# Reading the FlgN surface: which side chains suit which patch?

The binder covers a long, mostly helical surface of its target, the FlgN protein from Planctomycetota. FlgN proteins are known as chaperones in the assembly of bacterial flagella. One stretch of this surface, from Met37 to Leu51, is rich in nonpolar side chains, and Leu97, Met98, Leu108 and Val109 add more. Around Ala128, Ser131 and Tyr132 the surface mixes nonpolar and polar groups. Another region, around Trp74, Arg80, Ser83, Arg84 and Asn87, combines an aromatic ring with positive charge.

Target sequence: MINGSEISVLVAKRHATLVELVDLGYEQIGAARSGRMNELMHILAKKQNPLAALAAISKQLSRAVGDDPDERDWPSIEMRNQSRELNTQCDRMLKELMDQEAECEQVLVHSRDQIQEQLARCDGAKRANQSYNQASQTSQTGGQLDLSSG

The binder is a small protein of four helices. In the starting model, helix 1 lies along Met37, Leu108, Val109 and Tyr132, helix 2 touches the Ala128 to Tyr132 region, helix 3 covers the nonpolar stretch, and helix 4 runs from Ala55 towards Arg84.

Starting binder sequence: NKQLIFLLMIRAALKSKKGVSEEEVKKKARKILDDSGLDDEDKKKIFDDFIEFVKLLSKQRKMLFGDDDKQEKIVEKAVKFIKAVLEE

A model of the two together, with the target as the first chain:
């Protein structure tokens, strides 16, 4: 059985990790909006370690599934209340991450349409744009990366 | 322009239907790239970047939302557990 002190530490770590991910998510949207695709890749790479940390914390917390919650020892009511508040913030941040992913996809799908149409008048950009248009006409639903909202 | 070609490849991947294989997405992205008129060195780099982008985005989704029925929805389980433990 994982005790209250251990849960408090894991919730605090989860909270700090989510703060980092939300900040990177706003940077990700900014890079997507300005078409800076190399920066976008860099930001996605920077998110990998915090994402792995989030998954590890979730796995550690899942080990206590089935424990009797009434037998859990908390060092103080203040610690339990602080952990509850941090968890509430974590819930908001997780929803914000999902919204960021949806917004980034929307930006990538719609950004540079004006420039793309202008470049389609050039030989190379025109052929690339025609290949993209063919792919778009066959599918107007969500991405193959399984990015659908939860 | 190289970044525009990359963007078009990413858009094709994002607009693909659910259930379309990874190989079909790569084939579509390859066609866009081959039709761009870029030289072989640029095409190789852009395709490698495309593969890495798709890999990074796939990993991000897996770790945030879980995968299909072969892997647990780690985030969902953790949220349910935390709520159960902190409320009772």
């Amino acid at each position: 059985m994982i005790n209250g002190s251990e849960i408090s530490v894991l919730v605090a770590k989860r909270h700090a990790t989510l703060v980092e991910l939300v900040d990177l998510g706003y940077e990700q949207i900014g890079a997507a909006r300005s078409g800076r695709m190399n920066e976008l890749m860099h930001i996605l790479a920077k998110k990998q370690n915090p994402l792995a940390a989030l998954a590890a914390i979730s796995k550690q917390l899942s080990r206590a599934v089935g424990d009797d919650p009434d037998e859990r020892d908390w060092p103080s009511i203040e610690m339990r209340n602080q952990s509850r508040e941090l968890n509430t913030q974590c819930d908001r941040m997780l929803k914000e991450l999902m919204d960021q992913e949806a917004e980034c996809e929307q930006v990538l799908v719609h950004s540079r349409d004006q420039i793309q149409e202008q470049l389609a008048r050039c030989d190379g950009a025109k052929r690339a744009n025609q290949s993209y248009n063919q792919a778009s006409q066959t599918s107007q639903t969500g991405g193959q990366l399984d990015l659908s909202s939860g | 322009n190289k970044q525009l070609i990359f963007l078009l490849m990413i858009r094709a991947a994002l607009k693909s239907k659910k259930g379309v294989s990874e190989e079909e997405v790569k084939k579509k992205a390859r066609k866009i790239l081959d039709d761009s008129g870029l030289d072989d060195e640029d095409k190789k780099k852009i395709f490698d970047d495309f593969i890495e982008f798709v890999k990074l985005l796939s990993k991000q989704r897996k770790m945030l939302f879980g995968d299909d029925d072969k892997q647990e929805k780690i985030v969902e389980k953790a949220v349910k557990f935390i709520k159960a433990v902190l409320e009772e």

Nothing here was measured in a laboratory: every structure and every effect is the output of a prediction model. Each mutant below is compared with the parent sequence, meaning the best design so far.

## Helix 1, its following loop, and helix 4

What happens when alanine 12 to proline, in helix 1, is combined with leucine 86 to glutamate, near the end of helix 4?

Predicted binding is much weaker, and the parent sequence stays. Ala12 only grazes the target's Tyr132, and Pro12 loses even that. Leu86 lies against the target's Trp74, Ser83, Arg84 and Asn87; Glu86 keeps only Arg84, now through a salt bridge. The whole pose shifts. One possible reason is that proline fits poorly inside a helix, but the two mutations cannot be separated.

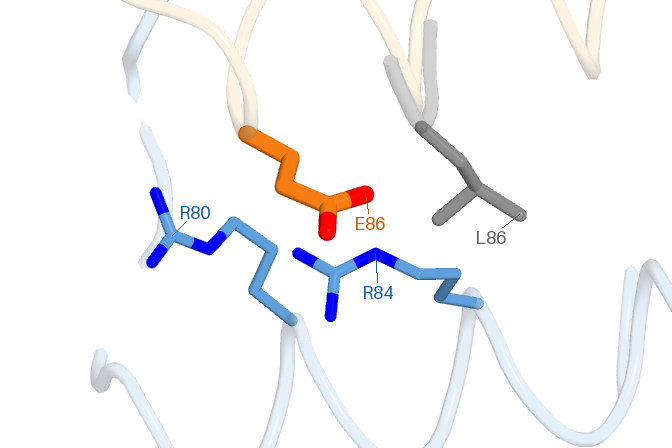
Leucine 86 to glutamate, with the old side chain gray, the new one orange and the target's Arg80 and Arg84 blue; the old binder is laid onto the new pose. Here and below, any dashes link polar atoms that lie close in one sampled model; the text follows the consensus of the predictions, so the two can differ.

How does the interface respond to alanine 13 to glycine in helix 1 together with isoleucine 74 to valine in helix 4?

This pair is predicted to diminish binding, so neither mutation is kept. Residue 13 has no steady contact with the target before or after. Ile74 rests on the target's Ala55 and Ser58, while Val74 reaches neither. Valine's shorter side chain may explain that local loss. Elsewhere, Gln3 gives up its hydrogen bond to the backbone of the target's Met37.

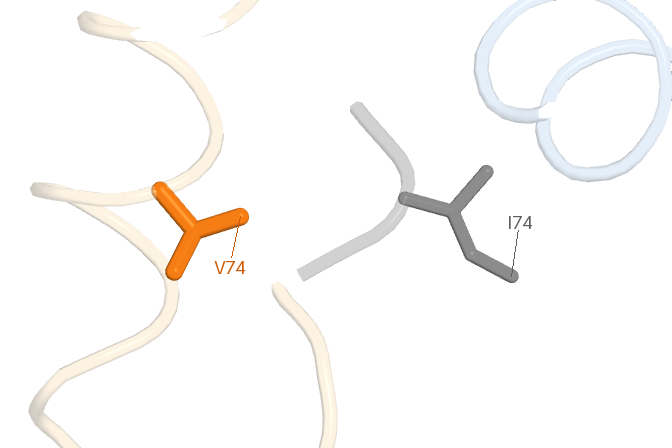
Isoleucine 74 to valine, with the old binder laid onto the new pose; no target residue is close enough to be drawn.

Can helix 1 take an aromatic ring at position 8, leucine 8 to phenylalanine, alongside lysine 18 to tyrosine in the next loop?

The model expects weaker binding, and the parent sequence is unchanged. Leu8 sits on the target's Ala128 and Tyr132; Phe8 turns up against Ile115 and Asn129 instead. Lys18 lies loosely near the target's Gly142 and Gly143, and Tyr18 has no steady contact. The binder's Arg11 also loses a hydrogen bond to the backbone of Leu108 and comes close to the target's Arg112, which has the same charge. The larger ring may simply not fit where leucine does.

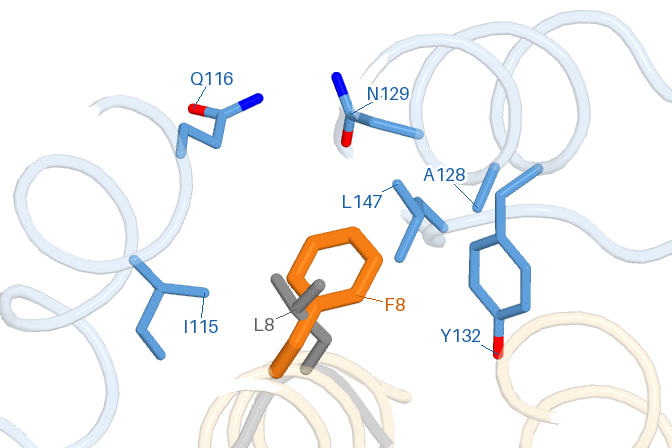
Leucine 8 to phenylalanine, shown with the target's Ile115, Gln116, Ala128, Asn129, Tyr132 and Leu147.

What if lysine 17 to leucine, in the loop after helix 1, is paired with valine 75 to alanine in helix 4?

Binding is again predicted to be weaker, and the parent sequence carries on. Lys17 has only loose contacts with the target's Ser139, Thr141, Gly142 and Gln144, and Leu17 has none that hold. Val75 meets the target's Leu94, whereas Ala75 just skims Ser58. The pose shifts too, pressing the binder's Arg11 against the target's Arg112. Alanine's smaller nonpolar surface is a plausible part of the cause.

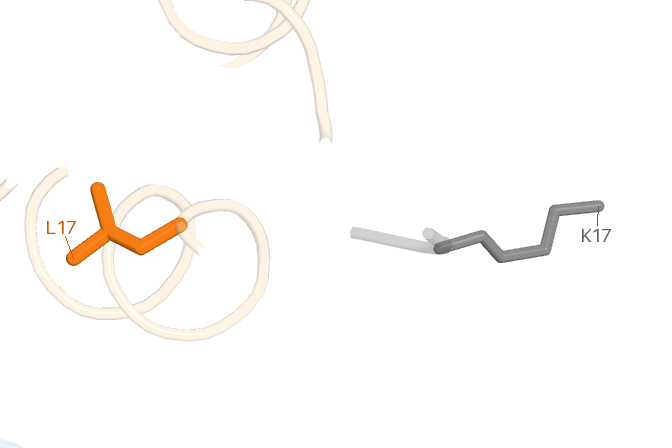
Lysine 17 to leucine, with the old binder laid onto the new pose; no target residue is close enough to be drawn.

## Helix 3 and the neighbouring loop and helices

Is a larger aromatic residue useful in helix 3, with phenylalanine 53 to tryptophan, when serine 58 to aspartate comes along?

The mutant has weaker predicted binding and is set aside. Phe53 is surrounded by the target's Met37, Leu40, Met41 and Leu44, but Trp53 holds on to Leu44 alone. Residue 58 has no steady contact in either version. Tryptophan may be too bulky for the space that phenylalanine fills.

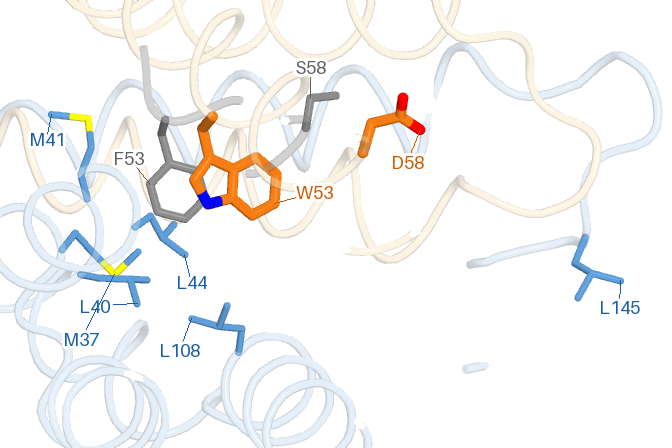
Phenylalanine 53 to tryptophan and serine 58 to aspartate, shown with the target's Met37, Leu40, Met41, Leu44, Leu108 and Leu145.

Do two conservative changes matter: lysine 17 to arginine in the loop after helix 1, and serine 36 to threonine at helix 2?

They are predicted to weaken binding, and the parent sequence remains in place. Lys17 and Ser36 make only faint contacts, the first with the target's Ser139, Thr141, Gly142 and Gln144, the second with Gly124 and Ala128. Both replacements lose them. The binder's Gln3 and Arg11 also lose hydrogen bonds to the backbone of Met37 and Leu108. Position 17 keeps its positive charge, and these contacts do not clearly explain the result.

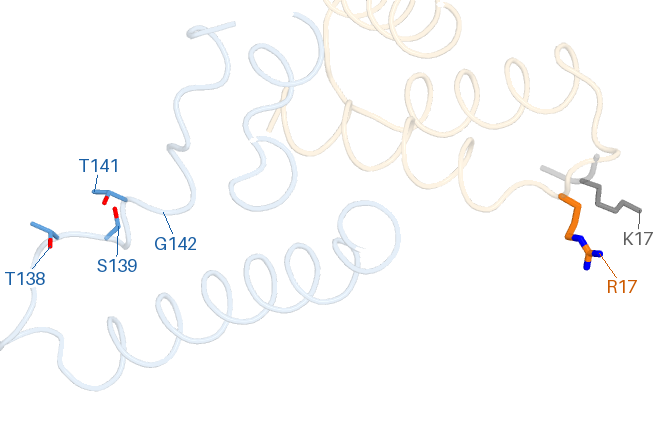
Lysine 17 to arginine, shown with the target's Thr138, Ser139, Thr141 and Gly142.

How do leucine 14 to isoleucine in helix 1 and leucine 56 to serine in helix 3 fare together?

Predicted binding drops by a large margin, so the parent sequence is retained. Leu14 lies on the target's Glu105, Leu108 and Val109, and Leu56 on Leu44, Ala45 and Gln48. With both changed, the model cannot settle on a reliable arrangement, so there are no new contacts to interpret. Small, polar serine is probably a poor stand-in for leucine here, though isoleucine 14 may contribute.

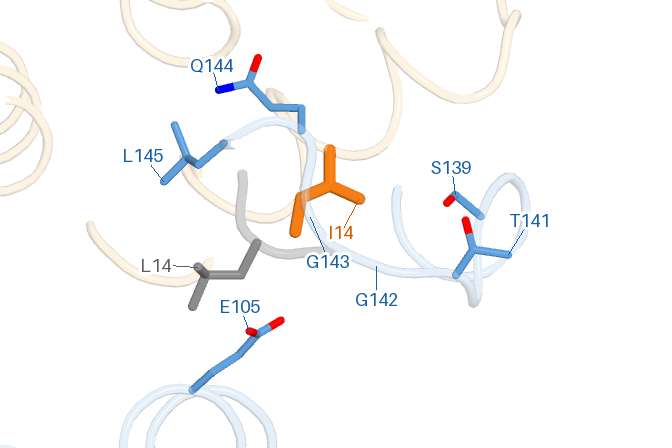
Leucine 14 to isoleucine, with the mutant laid onto the earlier design's pose and the target's Glu105, Ser139, Thr141, Gly142, Gly143, Gln144 and Leu145 drawn.

## Helix 3 and the far half of helix 4

What follows from glutamine 60 to asparagine in helix 3 and phenylalanine 81 to glutamine in helix 4?

Binding is predicted to be stronger, and both mutations pass into the parent sequence. Gln60 hydrogen-bonds to the target's Lys47 and Glu101 and also touches Leu51; Asn60 keeps Leu51 and hydrogen-bonds to the backbone of Leu44 instead. Phe81 covers the target's Leu61, Ala64 and Val65, of which Gln81 keeps only Val65. Elsewhere, the binder's Val75 gains Met98 and its Glu87 gains Arg84. Since the changed residues give up contacts, the local picture does not account for the improvement.

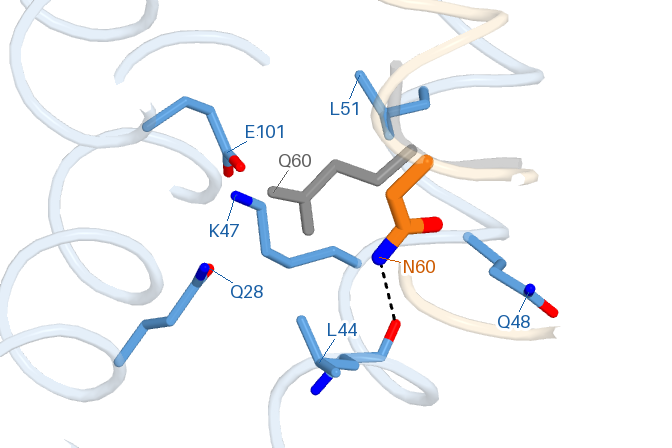
Glutamine 60 to asparagine, shown with the target's Gln28, Leu44, Lys47, Gln48, Leu51 and Glu101.

What do valine 85 to isoleucine and leucine 86 to tryptophan, side by side in helix 4, do to the new parent?

This mutant is predicted to boost binding further, and both mutations are carried forward. Ile85 keeps Val85's contacts with the target's Ile7, Ala64 and Val65 and adds Leu61, while a backbone hydrogen bond to Arg72 disappears. Trp86 keeps Leu86's neighbours, Trp74, Ser83, Arg84 and Asn87, then adds Ile7, Val11 and Arg80 and a hydrogen bond to Ser83. Tryptophan's large aromatic surface probably helps, although isoleucine 85 arrives with it.

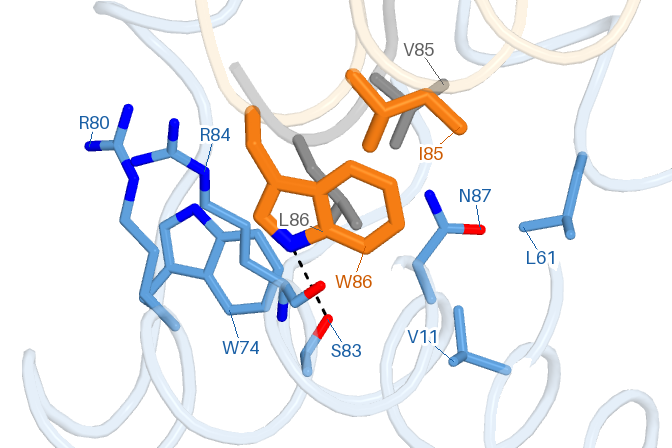
Leucine 86 to tryptophan and valine 85 to isoleucine, shown with the target's Val11, Leu61, Trp74, Arg80, Ser83, Arg84 and Asn87.

## Helices 1 to 3 and the C-terminal loop

Could helix 2 and helix 3 use plainer nonpolar side chains, through lysine 28 to methionine and phenylalanine 53 to isoleucine?

The prediction is weaker binding, and the parent sequence keeps both original residues. Lys28 touches the target's Ala135, a contact Met28 does not maintain. Ile53 stays near Met37 and Met41 but loses Leu40 and Leu44. The pose shifts, and contacts of the binder's Leu8 and Ile10 with Ala128 and Met37 are lost. Isoleucine probably offers too little surface to replace the phenylalanine ring.

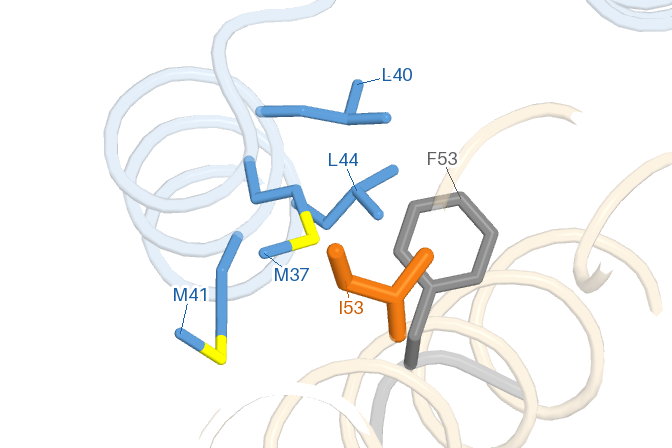
Phenylalanine 53 to isoleucine, shown with the target's Met37, Leu40, Met41 and Leu44.

What is the effect of arginine 11 to lysine in helix 1 with glutamate 87 to glycine in the C-terminal loop?

The pair has stronger predicted binding, and both mutations join the parent sequence. Arg11 hydrogen-bonds to the backbone of the target's Leu108, Val109 and Ser111; Lys11 keeps only the bond to Val109, along with contacts to Val109, Ile115 and Tyr132. Glu87 gives up a salt bridge with Arg84, and Gly87 merely brushes Pro69. Elsewhere, the binder's Ile74 gains Met98, and Ala84 gains a backbone hydrogen bond to Arg72. The contacts at the mutated positions shrink, so they do not explain the gain.

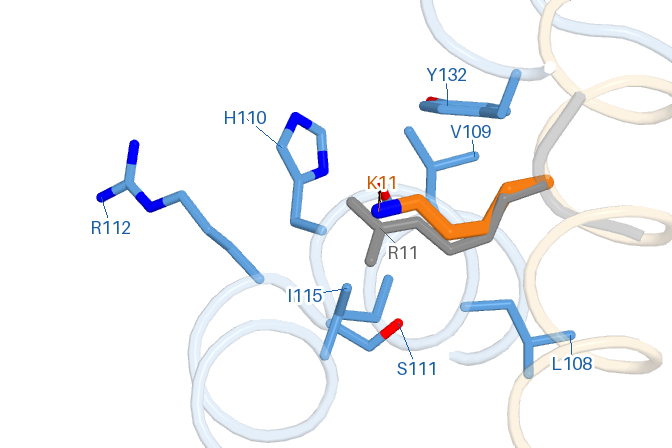
Arginine 11 to lysine, shown with the target's Leu108, Val109, His110, Ser111, Arg112, Ile115 and Tyr132.

How does the parent tolerate glutamine 3 to glutamate at the start of helix 1 plus leucine 56 to phenylalanine in helix 3?

Poorly, by the model's account: predicted binding is much weaker, and neither mutation is kept. Gln3 has only a faint contact with the target's Gly35, whereas Leu56 is set firmly against Leu44, Ala45 and Gln48. The mutant yields no dependable pose, so its new contacts cannot be read. Phenylalanine may be too large at position 56, but this pair alone cannot show it.

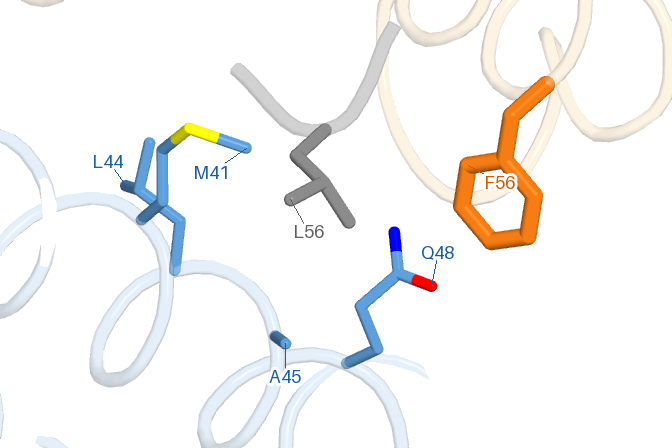
Leucine 56 to phenylalanine, with the mutant laid onto the earlier design's pose and the target's Met41, Leu44, Ala45 and Gln48 drawn.

What if glutamine 3 to glutamate returns, this time with aspartate 49 to asparagine in helix 3?

Predicted binding is essentially unchanged, and the parent sequence stays as it is. Glu3 lies loosely near the target's Gly35, Met37 and Asn38, and Asn49 near Asn38 and Met41, where Asp49 skims only Met41. Contacts this light probably carry little weight. Glutamate 3 is tolerated here, which shifts suspicion for the previous result towards phenylalanine 56.

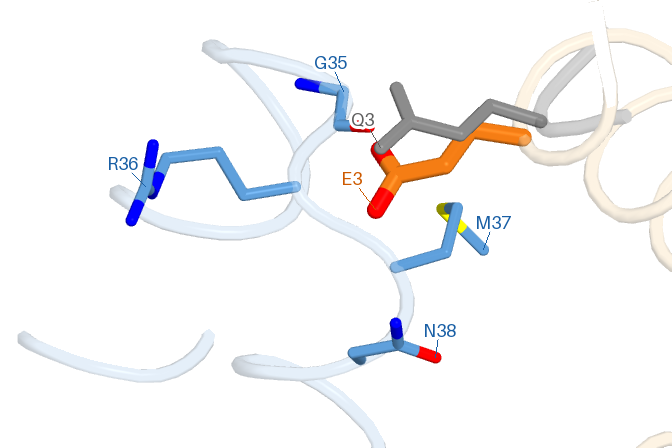
Glutamine 3 to glutamate, shown with the target's Gly35, Arg36, Met37 and Asn38.

## Helix 3 again, with helices 1 and 4

Might two neighbouring rings work in helix 3, with leucine 56 to phenylalanine and leucine 57 to phenylalanine?

Binding is predicted to be far weaker, and both leucines remain in the parent sequence. Leu56 contacts the target's Leu44, Ala45 and Gln48, while Leu57 contacts Leu44 and Leu145. Once more the model finds no trustworthy pose. The extra bulk is a likely problem, but the mutant does not say how much each ring contributes.

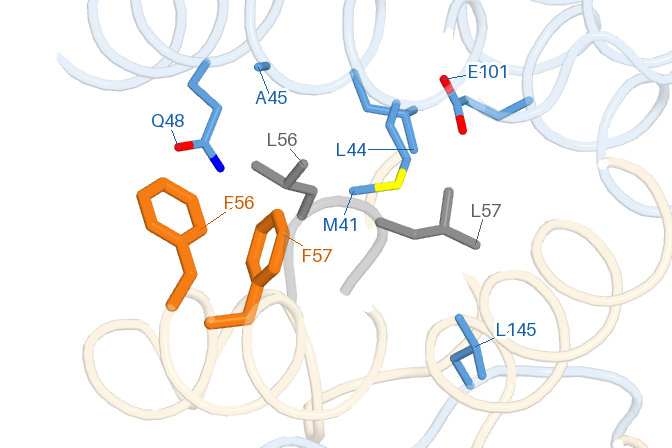
Leucine 56 to phenylalanine and leucine 57 to phenylalanine, with the mutant laid onto the earlier design's pose and the target's Met41, Leu44, Ala45, Gln48, Glu101 and Leu145 drawn.

Does it matter if valine 75 to leucine, in helix 4, is joined by glutamate 88 to aspartate in the C-terminal loop?

Hardly at all: predicted binding stays about level, and the parent sequence is not replaced. Val75 has no steady contact in this parent, while Leu75 reaches the target's Met98. Asp88 keeps Glu88's salt bridges with Arg80 and Arg84. Preserving the negative charge may be why the shorter side chain is tolerated.

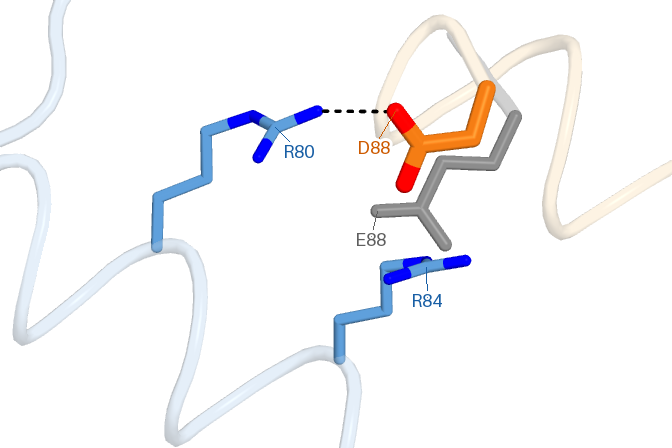
Glutamate 88 to aspartate, shown with the target's Arg80 and Arg84.

And if valine 75 to leucine is paired with leucine 56 to phenylalanine instead?

The model predicts much weaker binding, and the parent sequence is kept. Leu56 loses its settled place against the target's Leu44, Ala45 and Gln48, and no pose is reliable enough to give new contacts. Leucine 75 is tolerated in the mutant before, so phenylalanine 56 is the likelier source of trouble, probably because of its size.

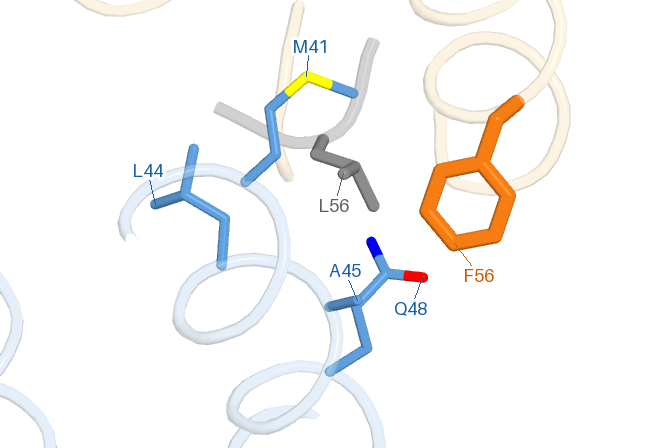
Leucine 56 to phenylalanine, with the mutant laid onto the earlier design's pose and the target's Met41, Leu44, Ala45 and Gln48 drawn.

What becomes of the interface with leucine 7 to tyrosine in helix 1 and leucine 64 to serine in helix 3?

Predicted binding is much weaker, and the parent sequence stands. Leu7 touches the target's Met37 and Ile115. Tyr7 instead meets Leu40, Leu44, Cys104 and Leu108 and hydrogen-bonds to Glu101, but within a different overall pose. Leu64 covers the target's Leu51, Leu97 and Met98, and Ser64 contacts nothing steadily. Serine's small, polar side chain is a plausible weakness on this nonpolar patch, though tyrosine 7 may share the blame.

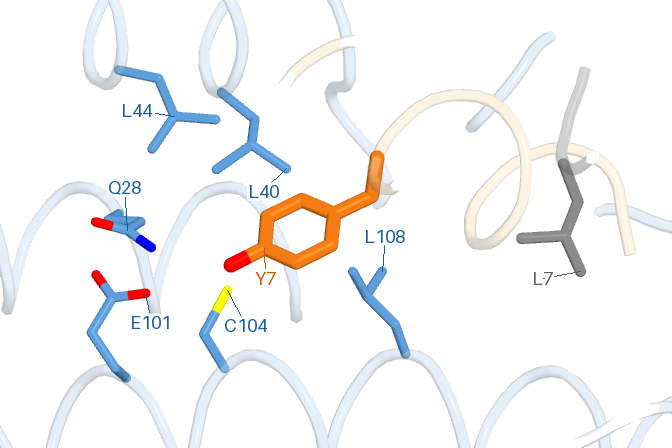
Leucine 7 to tyrosine, with the old binder laid onto the new pose and the target's Gln28, Leu40, Leu44, Glu101, Cys104 and Leu108 drawn.

## The finished interface

The best design is therefore the parent sequence carrying asparagine 60, glutamine 81, isoleucine 85, tryptophan 86, lysine 11 and glycine 87. Its predicted binding is much stronger than that of the starting design, and the model is confident of its interface.

Final binder sequence: NKQLIFLLMIKAALKSKKGVSEEEVKKKARKILDDSGLDDEDKKKIFDDFIEFVKLLSKNRKMLFGDDDKQEKIVEKAVKQIKAIWGE

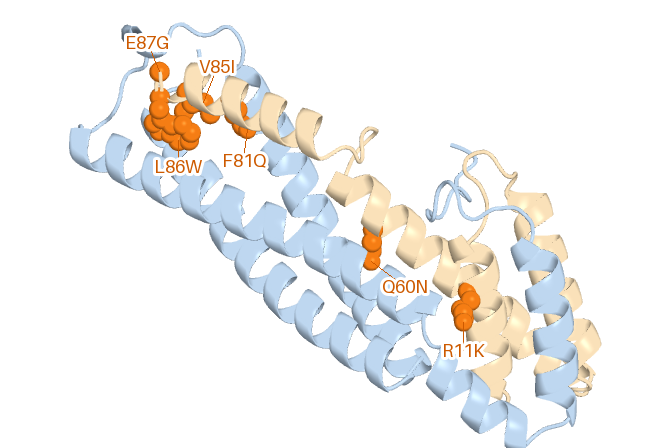
The whole final complex, with the target pale blue, the binder pale orange, and the side chains that differ from the start shown as orange spheres.

## What this target wants from a binder

The predictions favor a nonpolar core on helix 3. Position 53 calls for phenylalanine against the target's Met37, Leu40, Met41 and Leu44: tryptophan and isoleucine both do worse, each with a companion mutation. Position 56 favors leucine, since every mutant with serine or phenylalanine there is predicted to bind much more weakly. Leucines 57 and 64 also look worth keeping, on thinner evidence.

On helix 1, leucines at 7, 8 and 14 suit the nonpolar surface, and lysine at 11 suits the neighbourhood of Val109 and Tyr132. On helix 4, isoleucine 85 and tryptophan 86 are favored as a pair beside the target's Trp74 and Arg84. In the loop that follows, a negative charge at 88 can pair with Arg80 and Arg84, whether from glutamate or aspartate.

It seems wise to avoid proline within helix 1, small or polar residues in the nonpolar core, and extra bulk at position 56. Positions 3 and 49 look permissive for the changes tried. Because mutations come in pairs throughout, most of these lessons are inferences about single positions, and contacts alone do not explain every gain.